A tryptophan in a surface loop, with a second tryptophan close by, is the landmark of this site on an F-box domain-containing protein from Adineta ricciae. The binder is a 66-residue minibinder that meets it with both strands and helices. The structures and binding effects described here may be plausible, but all are computed and none is measured.

Target: MHTFSTLPVELVYRIMDHQNEQTLFCSMQNISRRLNKILNTYERYRTLTTLNLNSNRIGAEGAQHLADALRTNTTLTTLDLSWNGIGAEGAQHLADALRTNTTLTTLYLNGNRIGAEGAEHIADALRTNTTLTTLNLHSNSIGAEGAQHLADALRTNTTLTTLSLYWNGIGEKGAEHIADSMRTNTILTTLSLDWNEIGDEGAQLIADALRRNVSVNMV

Starting binder: MFRIIDLEKVIHDGEEAWRFVFRNDDTGEEVKLYLKDSEIRKLKRELKPKDNQDFRDKLAEIVEAQ

Structure prediction before any mutation:
């Protein structure tokens, strides 16, 4: 309509040539149906498979914009949002997008103060998402309660192979929940739990679960 | 003000360590701190942080004081 609605495709491409990847992904999608169709034929956008926005102060609002873009994007496979102050609210937005996105395979959310509440939202999405294979959530203050939610989701999720939970205050109780989920999950191959205050008993429960679950490697 | 912008498990000088990266957003200066598990345990005993976030905040204060 105003900006792009009547321009020839070739001129729209020239405008897109001068935009960075974040702008192409977040700001140019969903302006109009015509622009979305043009963007999906634009080579730089069609080949945008990795978006690294680590340490960019994106916040919960920025996470919402990225989640909105993820709902309709079909090209991005890897998104790094580590250390962006996303919080539980931002995690909820991203989790909601994961319920419908079918192309993202790798999501880094390290260091975002997600908390138990944010972990619950992400866990809920993992129950239905079948395309994410790698999820890094370390340094998010997930706690025992958040670990319980993630563990419960692992009982039914069949596609996540790598889960990083370093530095999350999971505790012995959280470790118990995770160990229990490993009795039924045979898909996870990499689990990272260092610095979670799981204690000797928690560590033993995890070690016992790993001996029974030959597919999981503790790193 | 320094804030943490990265924390990863790495090999440093042939041993496993945790690399903490802090950035001063005003100057663009970045400081990397490599801590082995034993060093982290010692620092936690000295600093007595309430949780892992508080530990990282206290490390940022130490970096700022340098």
């Amino acid at each position: 309509m105003h900006t792009f609605s009547t321009l020839p495709v070739e001129l729209v491409y020239r405008i897109m040539d001068h935009q960075n990847e974040q702008t192409l992904f977040c700001s140019m999608q969903n302006i109009s149906r015509r622009l979305n169709k043009i963007l999906n034929t634009y080579e730089r956008y069609r080949t945008l498979t990795t978006l690294n926005l680590n340490s960019n102060r994106i916040g919960a609002e920025g996470a919402q914009h990225l989640a909105d873009a993820l709902r309709t994007n079909t090209t991005l496979t890897t998104l790094d949002l580590s250390w962006n102050g996303i919080g539980a609210e931002g995690a909820q937005h991203l989790a909601d997008a994961l319920r419908t996105n079918t192309t993202l395979t790798t999501l880094y959310l390290n260091g975002n103060r997600i908390g138990a509440e944010g972990a619950e939202h992400i866990a809920d999405a993992l129950r239905t998402n079948t395309t994410l294979t790698t999820l890094n959530l370390h340094s998010n203050s997930i706690g025992a309660e958040g670990a319980q939610h993630l563990a419960d989701a692992l009982r039914t999720n069949t596609t996540l192979t790598t889960l990083s939970l370093y530095w999350n205050g999971i505790g012995e109780k959280g470790a118990e929940h995770i160990a229990d989920s490993m009795r039924t999950n045979t898909i996870l191959t990499t689990l990272s739990l260092d610095w979670n205050e799981i204690g000797d008993e928690g560590a033993q429960l995890i070690a016992d679960a790993l001996r029974r679950n030959v597919s999981v490697n503790m790193v | 003000m320094f804030r943490i912008i990265d924390l990863e498990k790495v090999i440093h000088d042939g041993e496993e360590a945790w690399r903490f990266v802090f950035r001063n957003d005003d100057t663009g200066e970045e400081v990397k701190l490599y801590l082995k598990d034993s060093e982290i345990r010692k620092l936690k005993r000295e600093l007595k942080p309430k949780d892992n976030q508080d530990f990282r905040d206290k490390l940022a204060e130490i970096v700022e004081a340098q």

That landmark is the target's Trp167, surrounded by binder residues Leu7, Phe20, Ile40, Asn52 and Phe55. The binder's first helix covers its neighbor Trp195, and the first strand runs past the target's Trp83. Each variant carries one change to the binder and is compared with the reference, the best design so far.

Changing isoleucine 5 to valine in the first strand is predicted to be neutral. Both residues rest against the target's Ser55 and hydrogen-bond to it through the backbone, so isoleucine's extra carbon appears dispensable. The reference stays as it is.

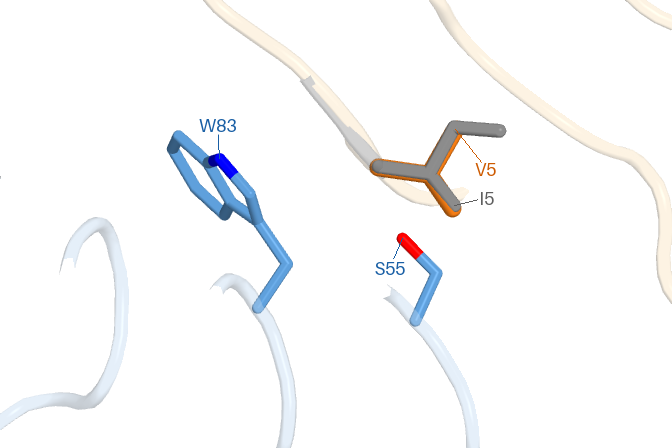
Isoleucine 5 to valine near target Ser55 and Trp83, with the old side chain in gray, the new one in orange and target residues in blue. The close-ups each come from a single predicted structure, whose polar contacts are dashed; a bond that most other predictions lack is treated as absent in the text.

Aspartate 54 to glutamate, in the second helix, leaves predicted affinity essentially unchanged. Neither side chain makes lasting contact with the target, and the charge is the same. The change is not kept.

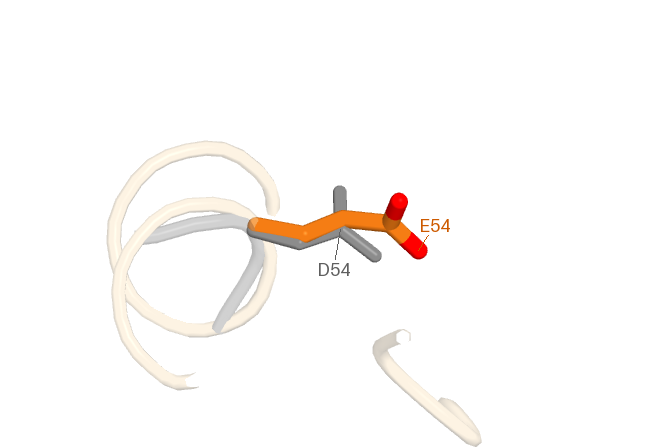
Aspartate 54 to glutamate, with no target residue close enough to be drawn.

Glutamate 8 to lysine, in the first strand, is predicted to be strongly deleterious. Glu8 only grazes the target's Asn110 and His138, yet with lysine the binder has no reliable placement. The charge reversal may be responsible, but such light contacts do not explain the size of the effect.

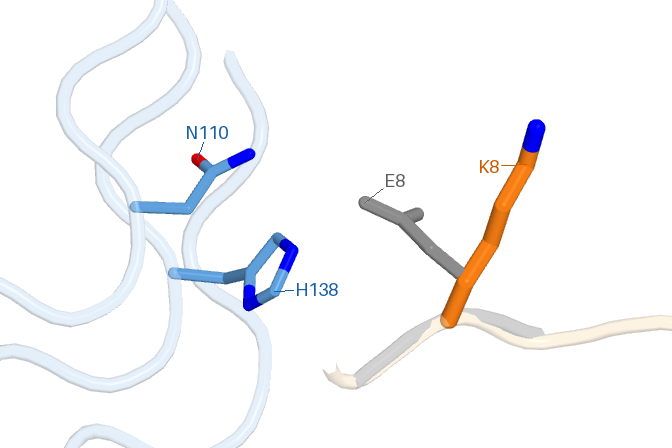
Glutamate 8 to lysine, overlaid on the reference pose, near target Asn110 and His138.

For aspartate 6 to asparagine, in the same strand, the predicted effect is strongly negative. Asp6 merely brushes the target's Trp83, but exchanging its acid for a similarly sized amide leaves the binding arrangement uncertain. The contacts offer no clear reason.

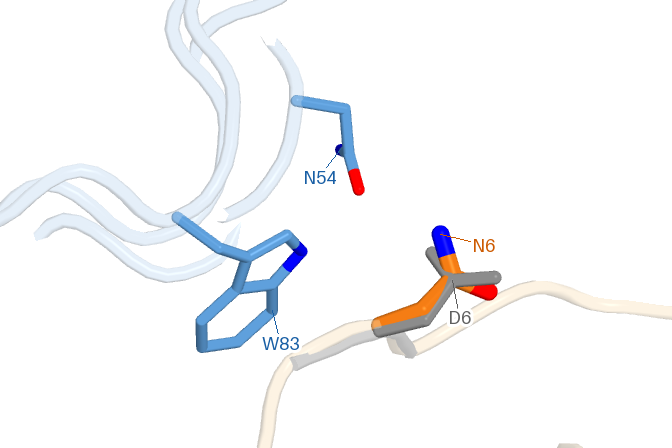
Aspartate 6 to asparagine, overlaid on the reference pose, near target Asn54 and Trp83.

Phenylalanine 20 to tyrosine, in the second strand, is predicted to destabilize the complex severely. Phe20 lies against the target's Trp167, whereas the variant cannot be placed with confidence. The added hydroxyl may lack room or a hydrogen-bond partner in this greasy cluster.

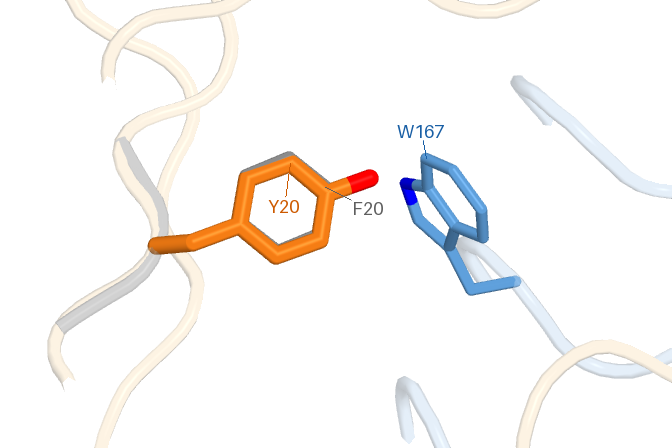
Phenylalanine 20 to tyrosine, overlaid on the reference pose, beside target Trp167.

With aspartate 37 changed to leucine in the first helix, predicted binding is much weaker. Asp37 both leans on the target's Trp195 and hydrogen-bonds to it, while the leucine variant finds no dependable binding mode. Leucine's side chain cannot form that bond, which probably matters more than its added hydrophobicity.

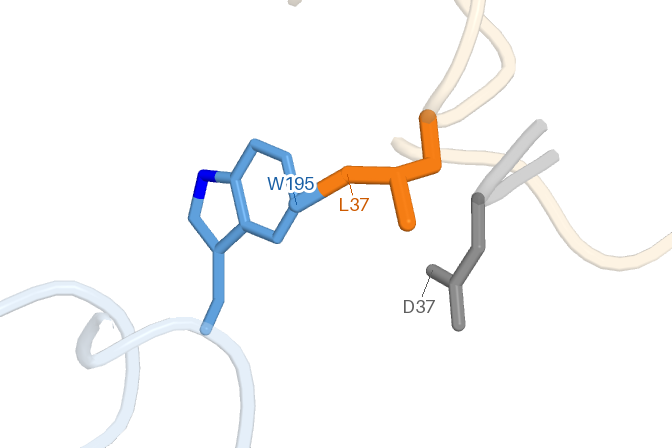
Aspartate 37 to leucine beside target Trp195.

Aspartate 37 to asparagine is predicted to be beneficial. The amide preserves the hydrogen bond and packing with the target's Trp195, and the binder's Asn52 gains a hydrogen bond to that tryptophan's backbone. Taken with the leucine result, this suggests that the position needs a polar partner for the indole but no charge, perhaps because a neutral group is cheaper to shield from water. This variant becomes the reference.

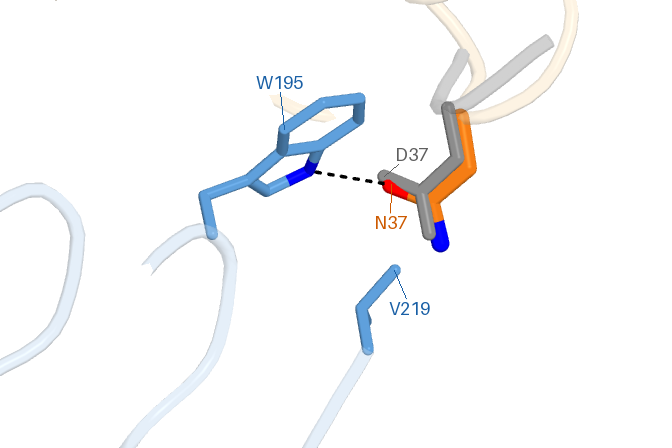
Aspartate 37 to asparagine near target Trp195 and Val219.

When glutamate 8 changes to histidine, predicted affinity is far lower. In the current reference, Glu8 hydrogen-bonds to the target's Tyr166; with histidine, no trustworthy arrangement emerges. Both replacements at this position remove the carboxylate, so loss of the acid is a simpler explanation than charge reversal alone.

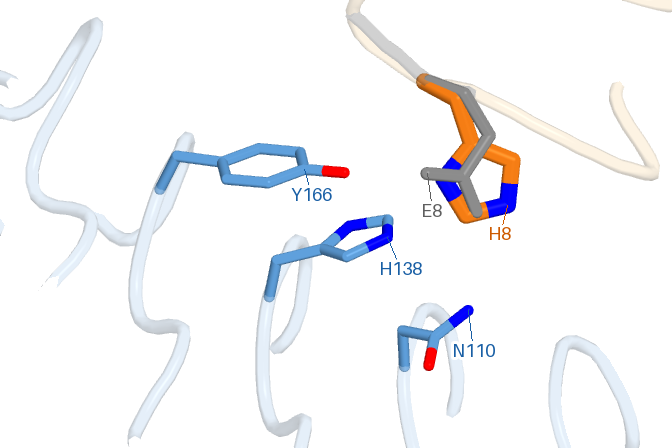
Glutamate 8 to histidine, overlaid on the reference pose, near target Asn110, His138 and Tyr166.

Glutamine 53 to aspartate, in the second helix, is predicted to stabilize the complex. Gln53 has no persistent partner, but Asp53 hydrogen-bonds to the target's Ser141 and lies against its Arg113, whose positive charge should suit an acid. The hydrogen bonds from binder Glu8 to Tyr166 and from binder Asn52 to the Trp195 backbone disappear, so neither seems essential. This variant, which retains Asn37, is the new reference.

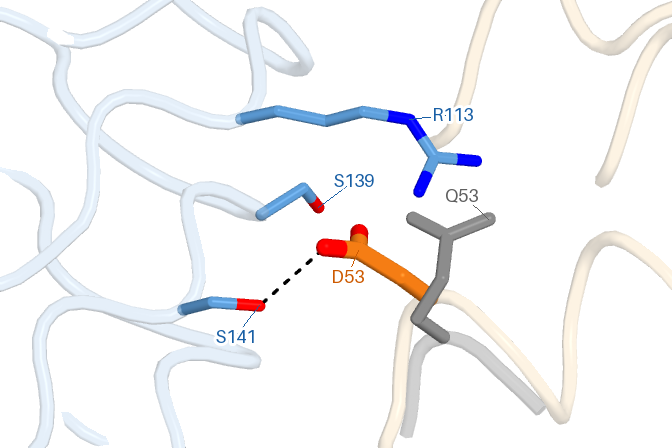
Glutamine 53 to aspartate near target Arg113, Ser139 and Ser141.

Arginine 56 to lysine, a turn further along that helix, has a large negative predicted effect. Arg56 presses against the target's Trp83 and Ser139, whereas lysine only skims Ser139 and Trp167. Hydrogen bonds elsewhere rearrange, with both gains and losses. Since the charge is conserved, the likely loss is arginine's broad, flat end as a packing surface.

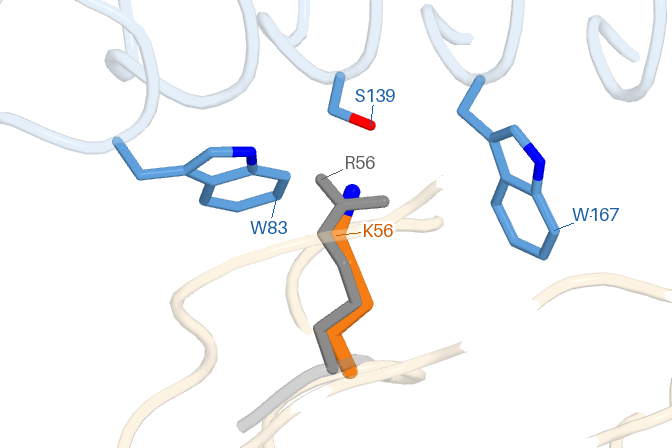
Arginine 56 to lysine among target Trp83, Ser139 and Trp167.

Isoleucine 5 to threonine gives lower predicted affinity. Thr5 still touches the target's Ser55, but its backbone hydrogen bond moves from Ser55 to Trp83, and binder Leu7 gains a backbone bond to the target's His138. Valine has nearly the same shape and is tolerated, so the hydroxyl is the likely problem, perhaps by shifting how the strand sits.

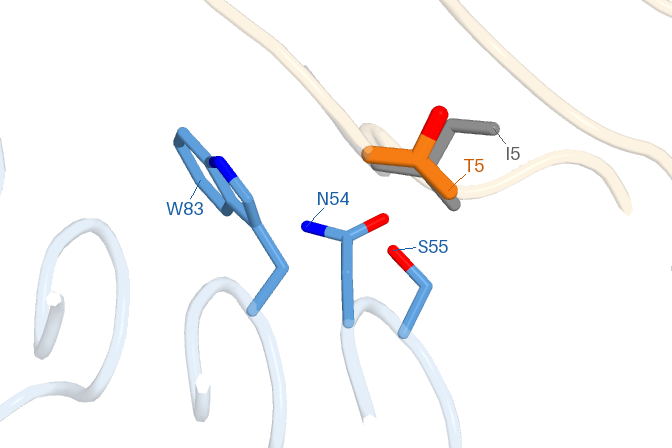
Isoleucine 5 to threonine near target Asn54, Ser55 and Trp83.

Lysine 9 to histidine, in the first strand, is predicted to be deleterious. Lys9 forms a salt bridge with the target's Asp194, while His9 holds no stable contact. Shorter and mostly uncharged, histidine probably supplies neither the reach nor the attraction.

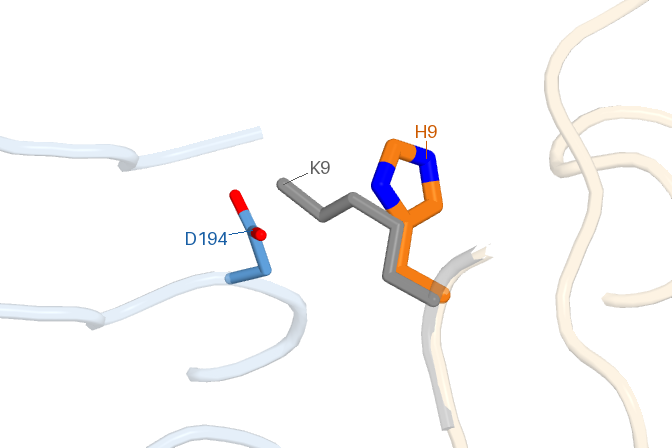
Lysine 9 to histidine near target Asp194.

Changing aspartate 53 to leucine makes predicted binding much weaker. The contacts with the target's Arg113 and Ser141 vanish, and Leu53 finds no replacement. Hydrogen bonds are traded elsewhere, including a new one from binder Arg56 to the target's Ser139, but they apparently cannot compensate for a hydrocarbon facing this polar patch.

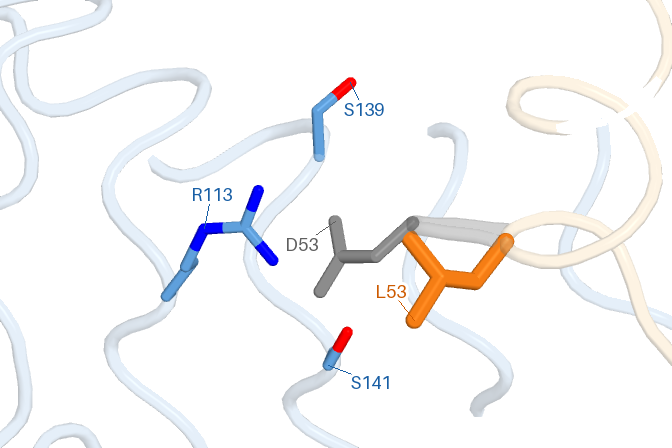
Aspartate 53 to leucine near target Arg113, Ser139 and Ser141.

Aspartate 53 to threonine is predicted to be highly deleterious. Thr53 makes only glancing contact with the target's Ser141 and none with Arg113, although binder Leu7 and Glu8 regain hydrogen bonds to the target's His138 and Tyr166. Glutamine, leucine and threonine all fall short of aspartate, suggesting that this patch calls for a carboxylate and that polarity alone is insufficient.

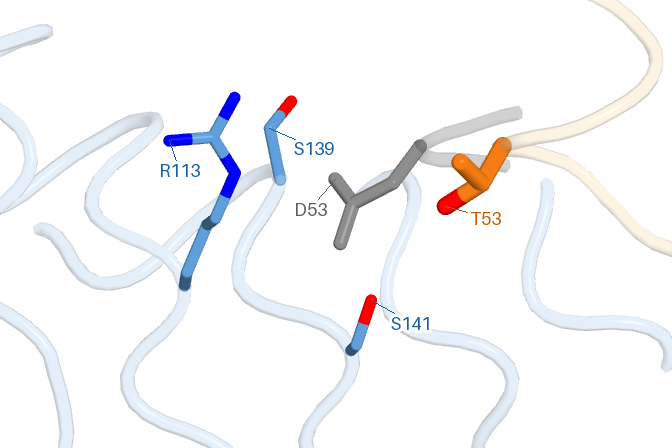
Aspartate 53 to threonine near target Arg113, Ser139 and Ser141.

For isoleucine 4 to phenylalanine, in the first strand, predicted affinity is much lower. Either residue contacts the target's Trp83, and in the variant binder Asp6 also touches and hydrogen-bonds to it. However, binder Arg3 loses its hydrogen bond to the target's Ser55, Ile5 loses its packing there, and Leu7 loses a backbone bond to Tyr166. The bulkier ring seems to push the strand out of position.

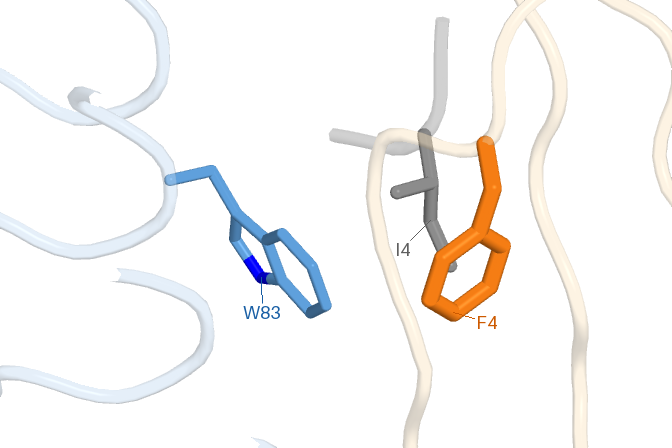
Isoleucine 4 to phenylalanine beside target Trp83.

With arginine 56 changed to phenylalanine, the predicted effect is positive. Phe56 keeps the packing with the target's Trp83 and Ser139 and extends it to Trp167, while binder Asn52 gains a hydrogen bond to the Trp167 backbone. As the lysine variant suggests, a flat surface seems to matter more here than charge, and an aromatic ring provides one for both tryptophans. The change is carried forward.

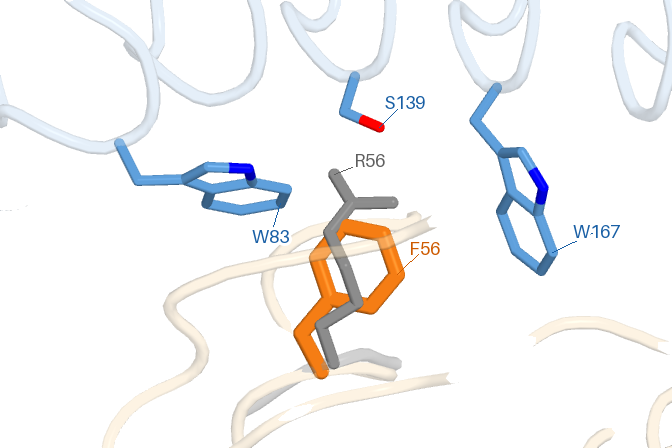
Arginine 56 to phenylalanine among target Trp83, Ser139 and Trp167.

The best design overall combines aspartate 37 to asparagine, glutamine 53 to aspartate and arginine 56 to phenylalanine. Its interface is modelled with confidence, and its predicted binding is much stronger than that of the starting binder.

Final binder: MFRIIDLEKVIHDGEEAWRFVFRNDDTGEEVKLYLKNSEIRKLKRELKPKDNDDFFDKLAEIVEAQ

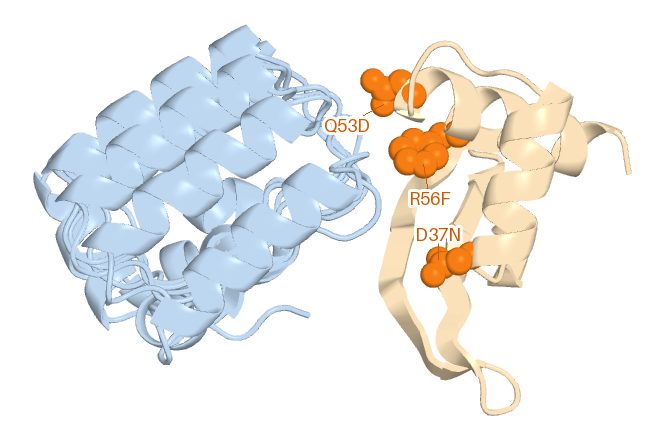
The final complex, with the target in pale blue, the binder in pale orange and the side chains that differ from the start as orange spheres.

Against this target, the predictions favor close-fitting cover for its tryptophans. Binder Leu7, Trp18, Phe20, Ile40, Lys44 and Phe55 enclose Trp167, and an aromatic ring at position 56 links it with Trp83. Position 37 does best with a neutral amide that can hydrogen-bond to Trp195. Around this core, the predictions favor aspartate at 53 for the target's Arg113 and Ser141, and lysine at 9 for its Asp194. Binder Arg3 and Arg23 bond to the target's Ser55 backbone and Asp25 pairs with its Arg57, though these positions are untested.

The first strand fares best with branched aliphatic side chains at 4 and 5 and with its acids at 6 and 8 left in place, however slight their contacts look. The predictions argue against extra bulk at 4, hydroxyls at 5 or 20, histidine at 9, leucine at the polar positions 37 and 53, giving up the acid at 53, and a slender lysine in place of the flat side chain at 56.